# Varying an antibody Fv against an Hfq-related protein

The target is an Hfq-related RNA-binding protein from an unclassified Chamaesiphon.

Target sequence: MSELDVNLPSTRQTQGSIKDKIEVSIKLLTGDVFVGRIVWQDPQCLFFTDTNDRKTLISRRAIAYIQYQ

Starting Fv, with heavy (H:) and light (L:) chains each numbered sequentially: VH: EVKLVESGGGLVKPGGSLKLSCAASGFTFSDYWMSWVRQSPEKRLEWVAEVNGKGNKKYYPDTVTGRFTISRDNAKNILYLEMSSLRSEDTAMYYCTREDTDPRGPNFIQYWGQGTLVTVSA VL: DILLTQSPASLSASVGETVTITCRASENVYFFLAWYQQKQGKSPQLLVYNANTLAEGVPSRFSGSGSDTQFSLKINTLQPEDFGTYYCQHNLLKPWTFGGGTKLEIK

In silico complex, binder last:
């Protein structure tokens, strides 16, 4: 079973954004942009919700970058 | 030792107002989201408010939105719940709770106070 | 709102038996489900979070399992102090909601 590596600075930053409900912008390799919050994370995915409560499971491998507000 | 002690409950008439307090000790108060959860006489539990560590992000369910206000005084380590336009269905034991952090997902409730009883009756 | 349905509503068992309480969610909550124990006249206390992680100080005879929409709390070798009411609760998204409770009575 894959486990989330809590010692990575990126995992800790994502945990902080989940805890404090920080708005983020996620750019995918496809060029799509998502604005909203990360609700949970696992080793392969981020679960994301936007301001209209649309839910999207985003593969980490598809992410170009995350911008924090 | 984490300690949460509620006070301010009592008997109030419908349409009335009440302010609950929760004294917190044993942890760095401003680091944690805090919540209120109530338990009806029928023993049903309902989350009714939360506030972040700074006190500037607050959330409520539709059942109490516009009538309840959560707030905190980080200098005194006190959590508050102001209740207005009270109805008989607001009769419940009100618990102060502390939310703890989870690396994977949303916060969860780790600690509960002893509760303070609010009774709304004509 | 995500509805949690607990079953059974009440349960009687003898000391030493193994019991299982279930919780069904109306929508996928992944692993974000907690279990609480409430003894008569006391506040609820956390037993399990993230479906299967025991809270600190909880005896190993308690275990949580399941994911998504189907969850269980198992109590092995029931003890007299396990009498009380058990609640499930999801913490995925607001509003957080609780199950209706399962009252465990010791014969």
């Amino acid at each position: 079973m894959s486990e989330l590596d809590v010692n990575l600075p990126s995992t800790r930053q994502t945990q902080g954004s989940i805890k404090d409900k920080i708005e983020v912008s996620i750019k995918l390799l496809t060029g799509d942009v998502f604005v909203g919050r990360i609700v949970w994370q696992d080793p392969q995915c981020l679960f994301f919700t936007d301001t209209n409560d649309r839910k999207t499971l985003i593969s980490r491998r598809a992410i170009a970058y995350i911008q924090y507000q | 030792e984490v300690k949460l002690v509620e006070s301010g409950g009592g008997l109030v008439k419908p349409g009335g107002s009440l302010k609950l307090s929760c004294a917190a000790s044993g942890f760095t108060f401003s680091d944690y989201w805090m919540s209120w959860v109530r338990q009806s006489p029928e023993k049903r539990l309902e989350w009714v408010a939360e506030v972040n560590g700074k006190g500037n992000k607050k959330y409520y369910p539709d059942t109490v939105t516009g009538r309840f206000t959560i707030s905190r005084d980080n200098a005194k380590n006190i959590l508050y719940l102001e209740m207005s336009s009270l109805r008989s269905e607001d009769t419940a034991m009100y618990y102060c709770t502390r939310e703890d952090t989870d690396p994977r997902g949303p916060n969860f409730i780790q600690y509960w106070g002893q509760g303070t009883l609010v009774t709304v009756s004509a | 709102d995500i509805l949690l349905t607990q079953s059974p509503a009440s349960l009687s068992a003898s000391v030493g038996e193994t019991v299982t309480i279930t919780c069904r969610a109306s929508e996928n909550v992944y692993f974000f489900l907690a279990w609480y124990q409430q003894k008569q006249g006391k506040s609820p206390q956390l037993l399990v979070y993230n479906a299967n992680t025991l809270a600190e100080g909880v005896p190993s005879r308690f275990s949580g399992s399941g994911s998504d929409t189907q969850f269980s709390l198992k109590i092995n070798t029931l003890q007299p102090e396990d009498f009380g009411t058990y609640y499930c609760q999801h913490n995925l998204l607001k509003p957080w909601t609780f199950g209706g409770g399962t009252k465990l009575e010791i014969k």

All structures and binding effects here are computed predictions, not measurements.

## Variant 1

Problem: Does H:p.Pro103Leu/H:p.Arg104Ala/H:p.Pro106Leu/L:p.Phe32Leu gain or lose affinity against the starting design, our first reference?

Solution: It loses much predicted affinity. In the reference, H:Pro103 and H:Arg104 in CDR-H3 rest on target Val6 and Leu4, and both backbones hydrogen-bond to Gln41. L:Phe32 meets target Trp40, which H:Pro106 grazes. The variant cannot be placed reliably, perhaps because removing two prolines loosens the loop.

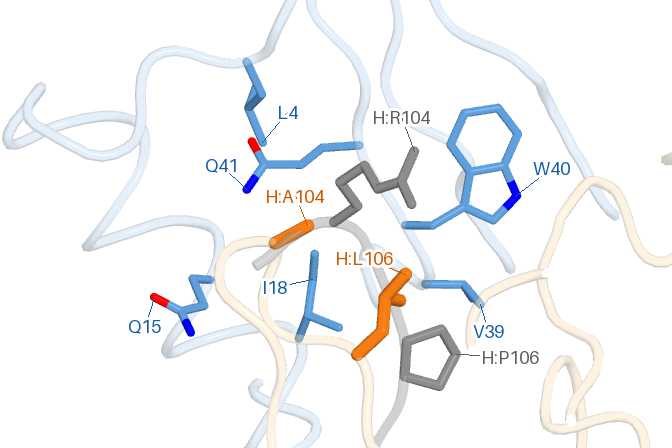
H:p.Arg104Ala/H:p.Pro106Leu on the reference pose near target Leu4, Trp40 and Gln41, with old side chains gray, new ones orange and target residues blue. Only one of the repeated predictions is pictured each time, with dashes for its possible hydrogen bonds; only those that persist from model to model count as bonds in the text.

## Variant 2

Problem: How does H:p.Thr101Ser/H:p.Gly105Ser compare with the reference?

Solution: Its predicted affinity falls far short. H:Thr101 lies against target Gln15 and Lys19, while H:Gly105 skims Ile18, Val39 and Trp40. No dependable complex emerges. One serine removes a methyl group used in packing, and the other may crowd a tight turn.

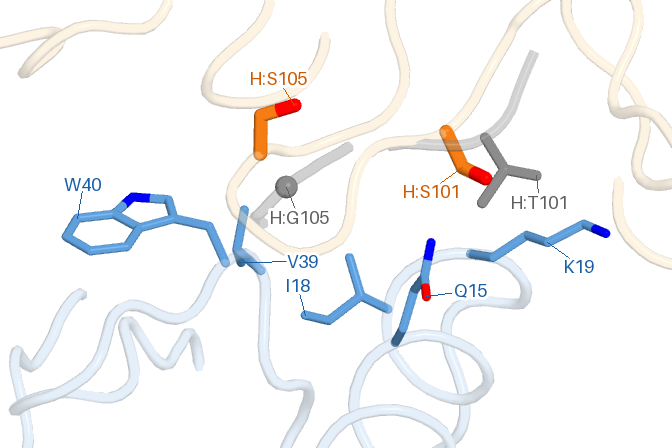
H:p.Thr101Ser/H:p.Gly105Ser beside target Gln15, Ile18, Lys19 and Trp40.

## Variant 3

Problem: If H:p.Pro103Gln/L:p.Leu93Trp were the only difference, would binding stay the same?

Solution: No, it is predicted to drop sharply. The mutations replace the proline against target Val6 and the CDR-L3 leucine against Val39 and Lys55. The new contacts are uncertain; lost rigidity or excess bulk could be responsible.

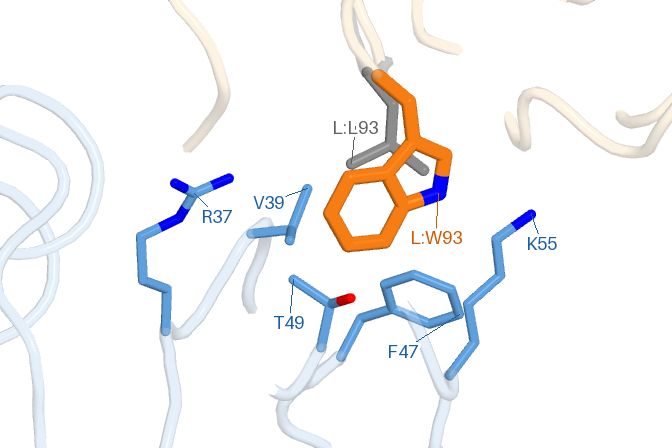
L:p.Leu93Trp on the reference pose near target Val39, Phe47 and Lys55.

## Variant 4

Problem: What is the binding consequence of H:p.Asp102Ser/H:p.Arg104Gln?

Solution: Enhanced predicted binding, making this the reference. H:Ser102 brushes target Gln15 as the aspartate did. H:Gln104 keeps the arginine's contact with target Leu4 and its backbone bond to Gln41, neither of which requires a charge. These unchanged contacts do not explain the gain.

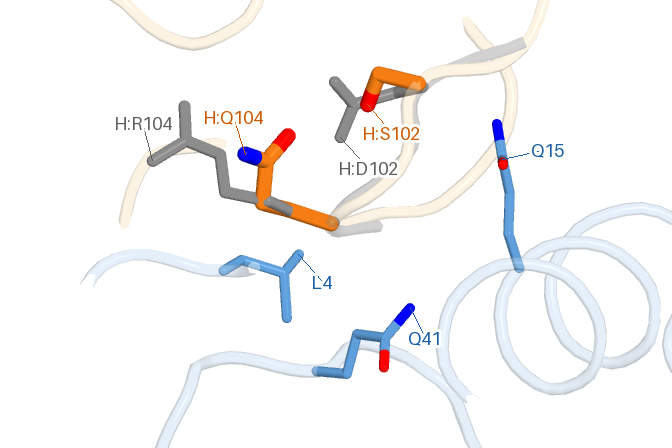
H:p.Asp102Ser/H:p.Arg104Gln beside target Leu4, Gln15 and Gln41.

## Variant 5

Problem: H:p.Asp31Trp/H:p.Pro106Ile and the reference bind about equally. True or false?

Solution: False; modelled binding is far worse. H:Asp31 in CDR-H1 bonds to target Lys19 through its backbone, and H:Pro106 grazes Ile18, Val39 and Trp40. Larger hydrophobic residues might distort either loop, but there is no trustworthy pose to check.

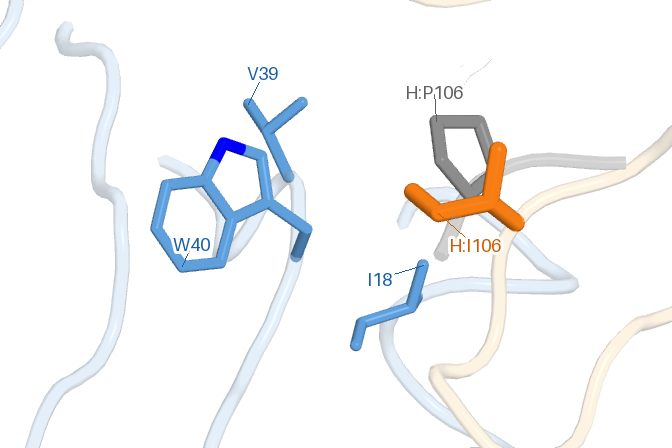
H:p.Pro106Ile on the reference pose near target Ile18, Val39 and Trp40.

## Variant 6

Problem: Does H:p.Thr101Phe/L:p.Leu93Arg gain or lose affinity?

Solution: It is predicted to lose heavily. A large ring replaces the threonine against target Lys19, and a positive charge replaces the leucine against Val39 and Lys55. Crowding and repulsion are plausible, although the variant's position is unresolved.

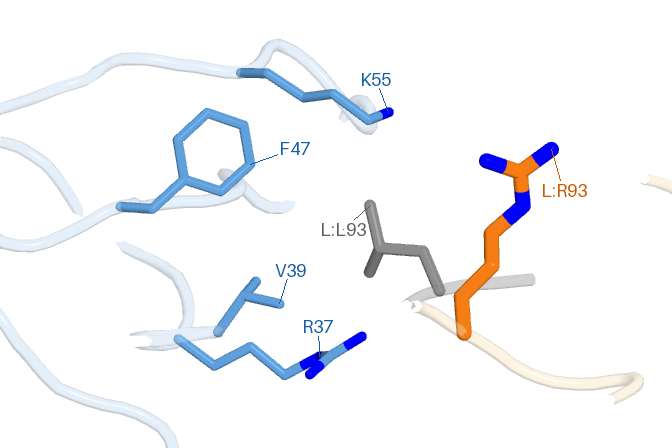
L:p.Leu93Arg beside target Arg37, Val39 and Lys55.

## Variant 7

Problem: How does H:p.Ser102Asp/H:p.Asn107Gln measure up to the reference?

Solution: It falls far short in computed affinity. Aspartate returns near target Gln15, and H:Asn107, which rests on target Lys19, grows by a methylene. No convincing pose results. Since the starting design accommodates H:Asp102, the longer amide is suspect, though it is not tested alone.

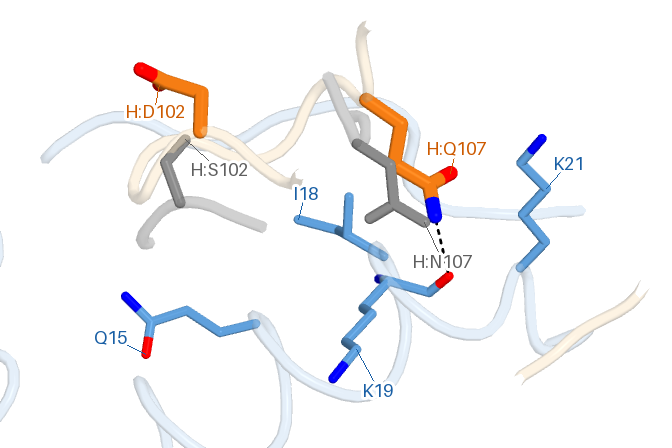
H:p.Ser102Asp/H:p.Asn107Gln beside target Gln15 and Lys19.

## Variant 8

Problem: Would binding remain the same with H:p.Asp31Lys/H:p.Glu50Asn/H:p.Ser102Arg/L:p.Leu93Trp?

Solution: No, a large decrease is expected. H:Glu50 gives up the charge that pairs with target Lys21, positive residues arrive near Lys19 and Gln15, and tryptophan again replaces the leucine on Val39. The geometry is uncertain, but added positive charge probably suits this lysine-bearing surface poorly.

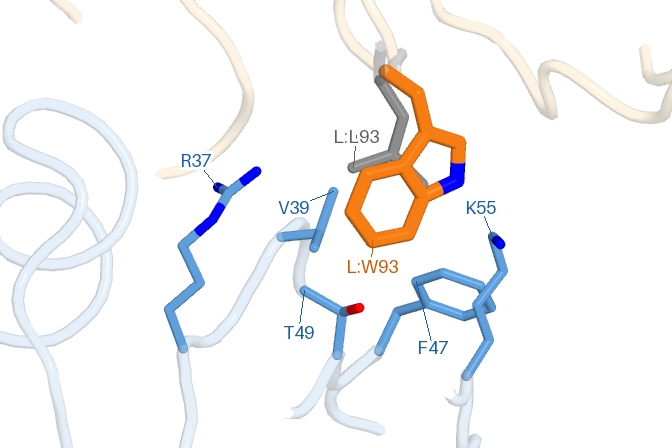
L:p.Leu93Trp on the reference pose near target Arg37, Val39 and Lys55.

## Variant 9

Problem: What does H:p.Trp33Phe/H:p.Gly105Asn/L:p.Phe32Leu/L:p.Leu93Lys do to binding?

Solution: It greatly reduces predicted binding. H:Trp33 hydrogen-bonds to target Asp20 and the Lys19 backbone, whereas phenylalanine's ring has no donor. The other mutations enlarge the glycine, remove a ring from target Trp40's side and put lysine near Lys55. Without a reliable complex, their contributions remain unclear.

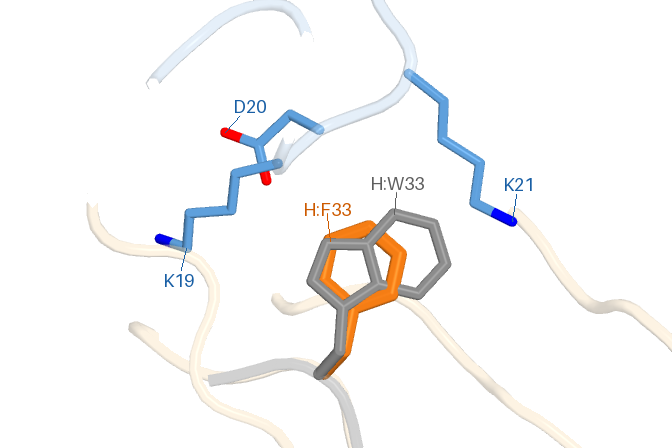
H:p.Trp33Phe on the reference pose near target Lys19, Asp20 and Lys21.

## Variant 10

Problem: H:p.Ser102Asp/H:p.Pro103Arg binds about as well as the reference. True or false?

Solution: False; it is predicted to bind far worse. H:Pro103 sits against target Val6 and Gln15, with H:Ser102 just reaching Gln15. The variant has no settled placement. A flexible arginine may fail to hold the backbone toward target Gln41, and the restored aspartate may also contribute.

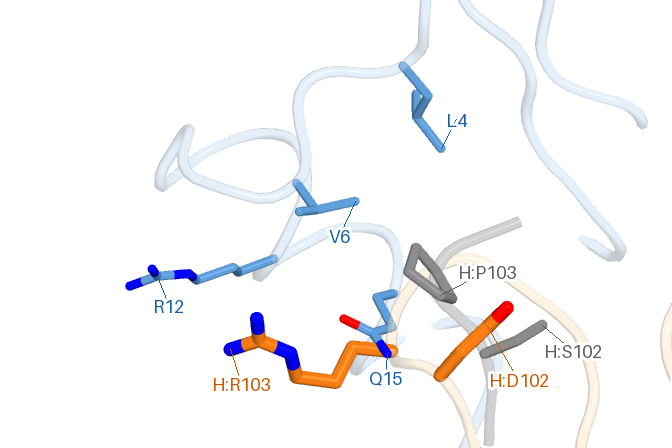
H:p.Ser102Asp/H:p.Pro103Arg on the reference pose near target Val6, Arg12 and Gln15.

## Variant 11

Problem: Is affinity gained or lost with H:p.Asn107Phe/L:p.Tyr30Glu?

Solution: Much is lost in the prediction. L:Tyr30 in CDR-L1 covers target Trp40 and Phe47, an aromatic patch unlikely to welcome glutamate. Phenylalanine also adds bulk where H:Asn107 meets target Lys19. The new contacts cannot be assigned.

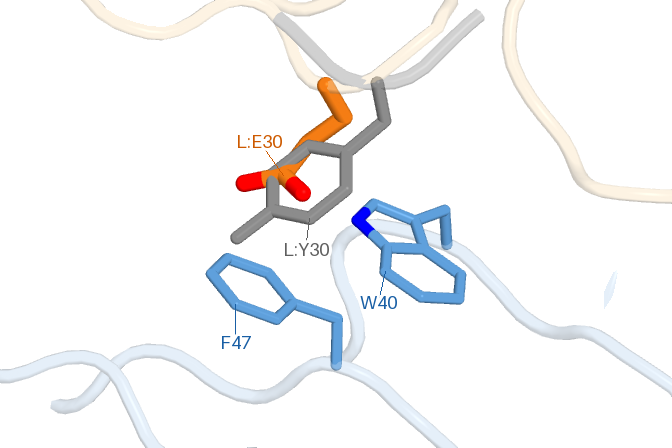
L:p.Tyr30Glu beside target Trp40 and Phe47.

## Variant 12

Problem: How does L:p.Lys94Glu/L:p.Trp96Pro compare in affinity?

Solution: It is predicted to outperform the reference, and replaces it. L:Lys94 has no lasting contact, whereas L:Glu94 forms salt bridges with target Lys21 and Arg37. Neither residue at L:96 steadily touches the target. Charge pairing is the likely explanation, though the proline could help by shaping CDR-L3.

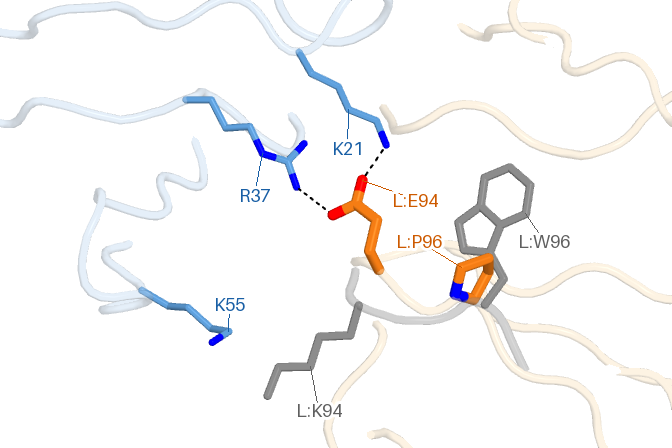
L:p.Lys94Glu/L:p.Trp96Pro beside target Lys21 and Arg37.

## Variant 13

Problem: If only L:p.Phe32Met/L:p.Leu92Phe/L:p.Leu93Gln/H:p.Pro106Gln were added, would binding stay the same?

Solution: No, predicted binding increases, and this becomes the reference. Where L:Leu92 only grazes the surface, L:Phe92 lies against target Val39, Phe47 and Lys55, apparently taking over from L:93, whose glutamine merely brushes Lys55. L:Met32 keeps target Trp40 and adds Val39, while H:Gln106 loses the proline's faint contacts.

Elsewhere, L:Phe31 reaches target Trp40, H:Trp33 settles against Lys19 and the H:Thr101 backbone bonds to Gln15, although H:Asn107 loses a bond to the Lys19 backbone. Better coverage of the hydrophobic strands may explain the gain, but no single mutation can claim it.

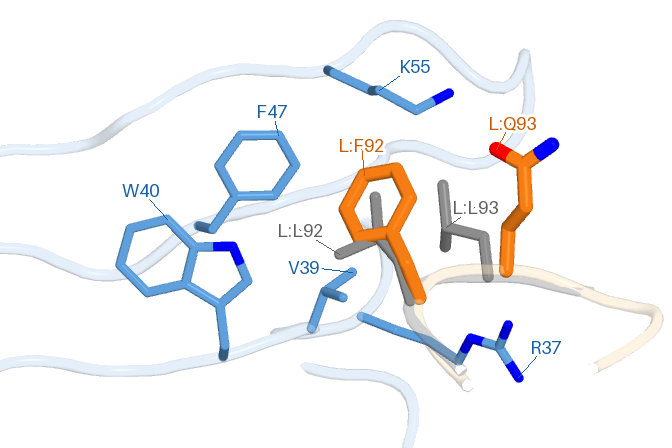
L:p.Leu92Phe/L:p.Leu93Gln beside target Val39, Phe47 and Lys55.

## Variant 14

Problem: How would you summarise the effect of H:p.Glu50Ile/L:p.Phe92Tyr?

Solution: Reduced predicted binding. H:Ile50 in CDR-H2 cannot form a salt bridge with target Lys21, and L:Glu94 loses its bridge to that lysine too. L:Tyr92 keeps target Val39 and Phe47 but drops Lys55, while L:Met32 leaves Val39. Both the unpaired charge and the thinner packing may matter.

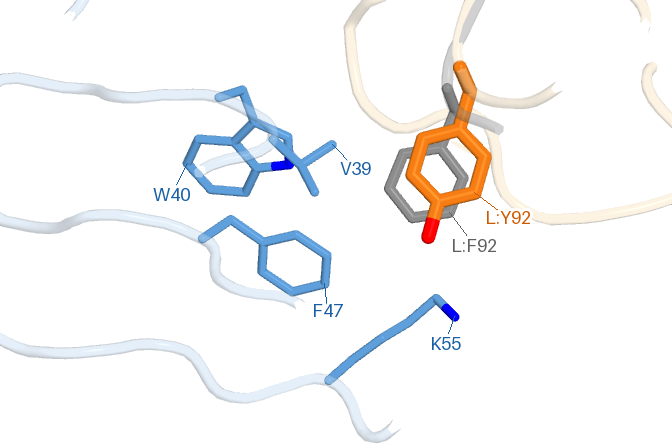
L:p.Phe92Tyr beside target Val39, Phe47 and Lys55.

## Variant 15

Problem: H:p.Thr101Arg/H:p.Pro103Tyr leaves binding about equal. True or false?

Solution: False; computed binding is far worse. H:Arg101 contacts target Ile18 and Lys19 but lacks the threonine's backbone bond to Gln15. H:Tyr103 preserves the proline's contacts, and L:Phe92 even gains target Trp40. The contacts hardly explain so large a loss; repulsion from Lys19 or a looser loop might.

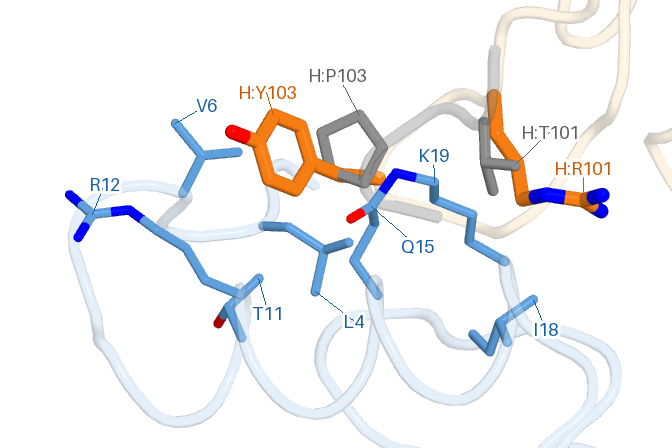
H:p.Thr101Arg/H:p.Pro103Tyr beside target Val6, Gln15, Ile18 and Lys19.

## Variant 16

Problem: Does L:p.Phe31Met/L:p.Phe92Gln gain or lose affinity?

Solution: It loses predicted affinity. L:Met31 lets go of target Trp40. L:Gln92 hydrogen-bonds to that tryptophan but surrenders the packing against Val39, Phe47 and Lys55, and L:Met32 also loses Val39. The polar bond seems poor compensation for the aromatic rings.

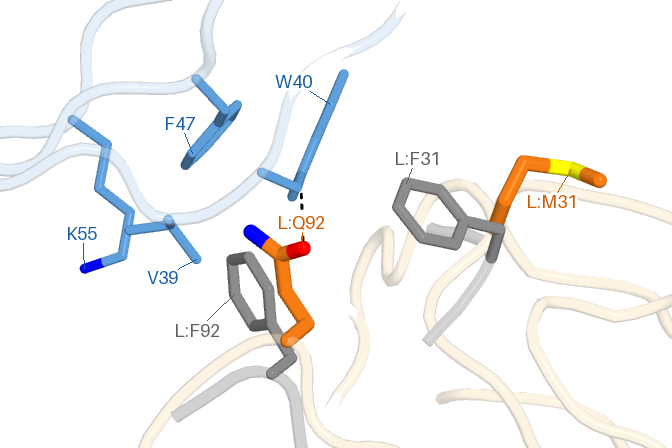
L:p.Phe31Met/L:p.Phe92Gln beside target Val39, Trp40 and Phe47.

## Variant 17

Problem: Where does H:p.Tyr59Phe/H:p.Ser102Phe stand against the reference?

Solution: Far below it in predicted affinity. H:Phe59 still leans on target Lys21, and H:Phe102 still only grazes Gln15. However, H:Thr101 trades its backbone bond to Gln15 for packing, and H:Pro103 loses contact with that residue. Bulk at H:102 may shift the loop, though the missing H:59 hydroxyl could also count.

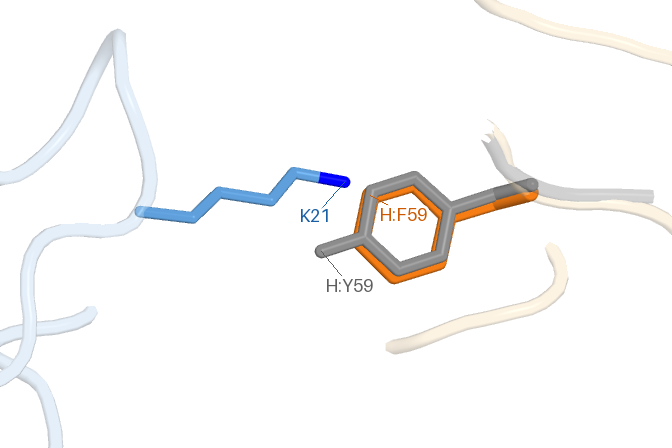
H:p.Tyr59Phe beside target Lys21.

## Variant 18

Problem: Would H:p.Tyr59Trp/H:p.Gly105Leu/L:p.Tyr30Arg/L:p.Met32Trp leave binding unchanged?

Solution: No, a steep decrease is predicted. Larger residues replace H:Tyr59 by target Lys21, H:Gly105 by Ile18 and L:Met32 by Val39 and Trp40, while arginine replaces the ring covering Trp40 and Phe47. Overcrowding is plausible, but no credible pose confirms it.

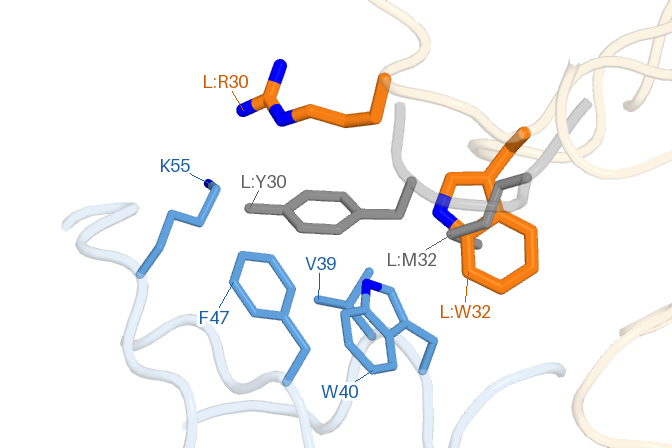
L:p.Tyr30Arg/L:p.Met32Trp beside target Val39, Trp40 and Phe47.

## What the target asks of a binder

Variant 13 is the best design, predicted to bind far better than the start. It also carries the mutations of variants 4 and 12.

Final sequence: VH: EVKLVESGGGLVKPGGSLKLSCAASGFTFSDYWMSWVRQSPEKRLEWVAEVNGKGNKKYYPDTVTGRFTISRDNAKNILYLEMSSLRSEDTAMYYCTREDTSPQGQNFIQYWGQGTLVTVSA VL: DILLTQSPASLSASVGETVTITCRASENVYFMLAWYQQKQGKSPQLLVYNANTLAEGVPSRFSGSGSDTQFSLKINTLQPEDFGTYYCQHNFQEPPTFGGGTKLEIK

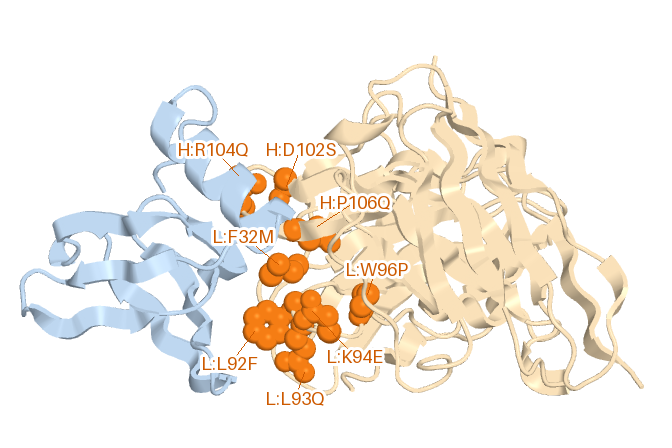
The final complex, with the target pale blue, the binder pale orange and side chains that differ from the start as orange spheres.

The predictions favor hydrophobic cover over target Val39, Trp40 and Phe47, supplied by aromatic rings at L:30, L:31 and L:92 and methionine at L:32. They favor acidic side chains at H:50 and L:94 for target Lys21, with L:Glu94 also reaching Arg37. Along target Lys19 to Lys21, H:Asp31, H:Trp33 and H:Lys57 provide hydrogen bonds, and H:Tyr59 adds packing.

In CDR-H3, they favor compact residues (H:Thr101, H:Ser102, H:Pro103 and H:Gly105) alongside H:Gln104, preserving backbone bonds to target Gln15 and Gln41. They disfavor enlarging those compact residues or H:Asn107, adding positive charge near the target's lysines, and making the aromatic cover polar. Because every variant combines mutations, each single-position preference remains an inference.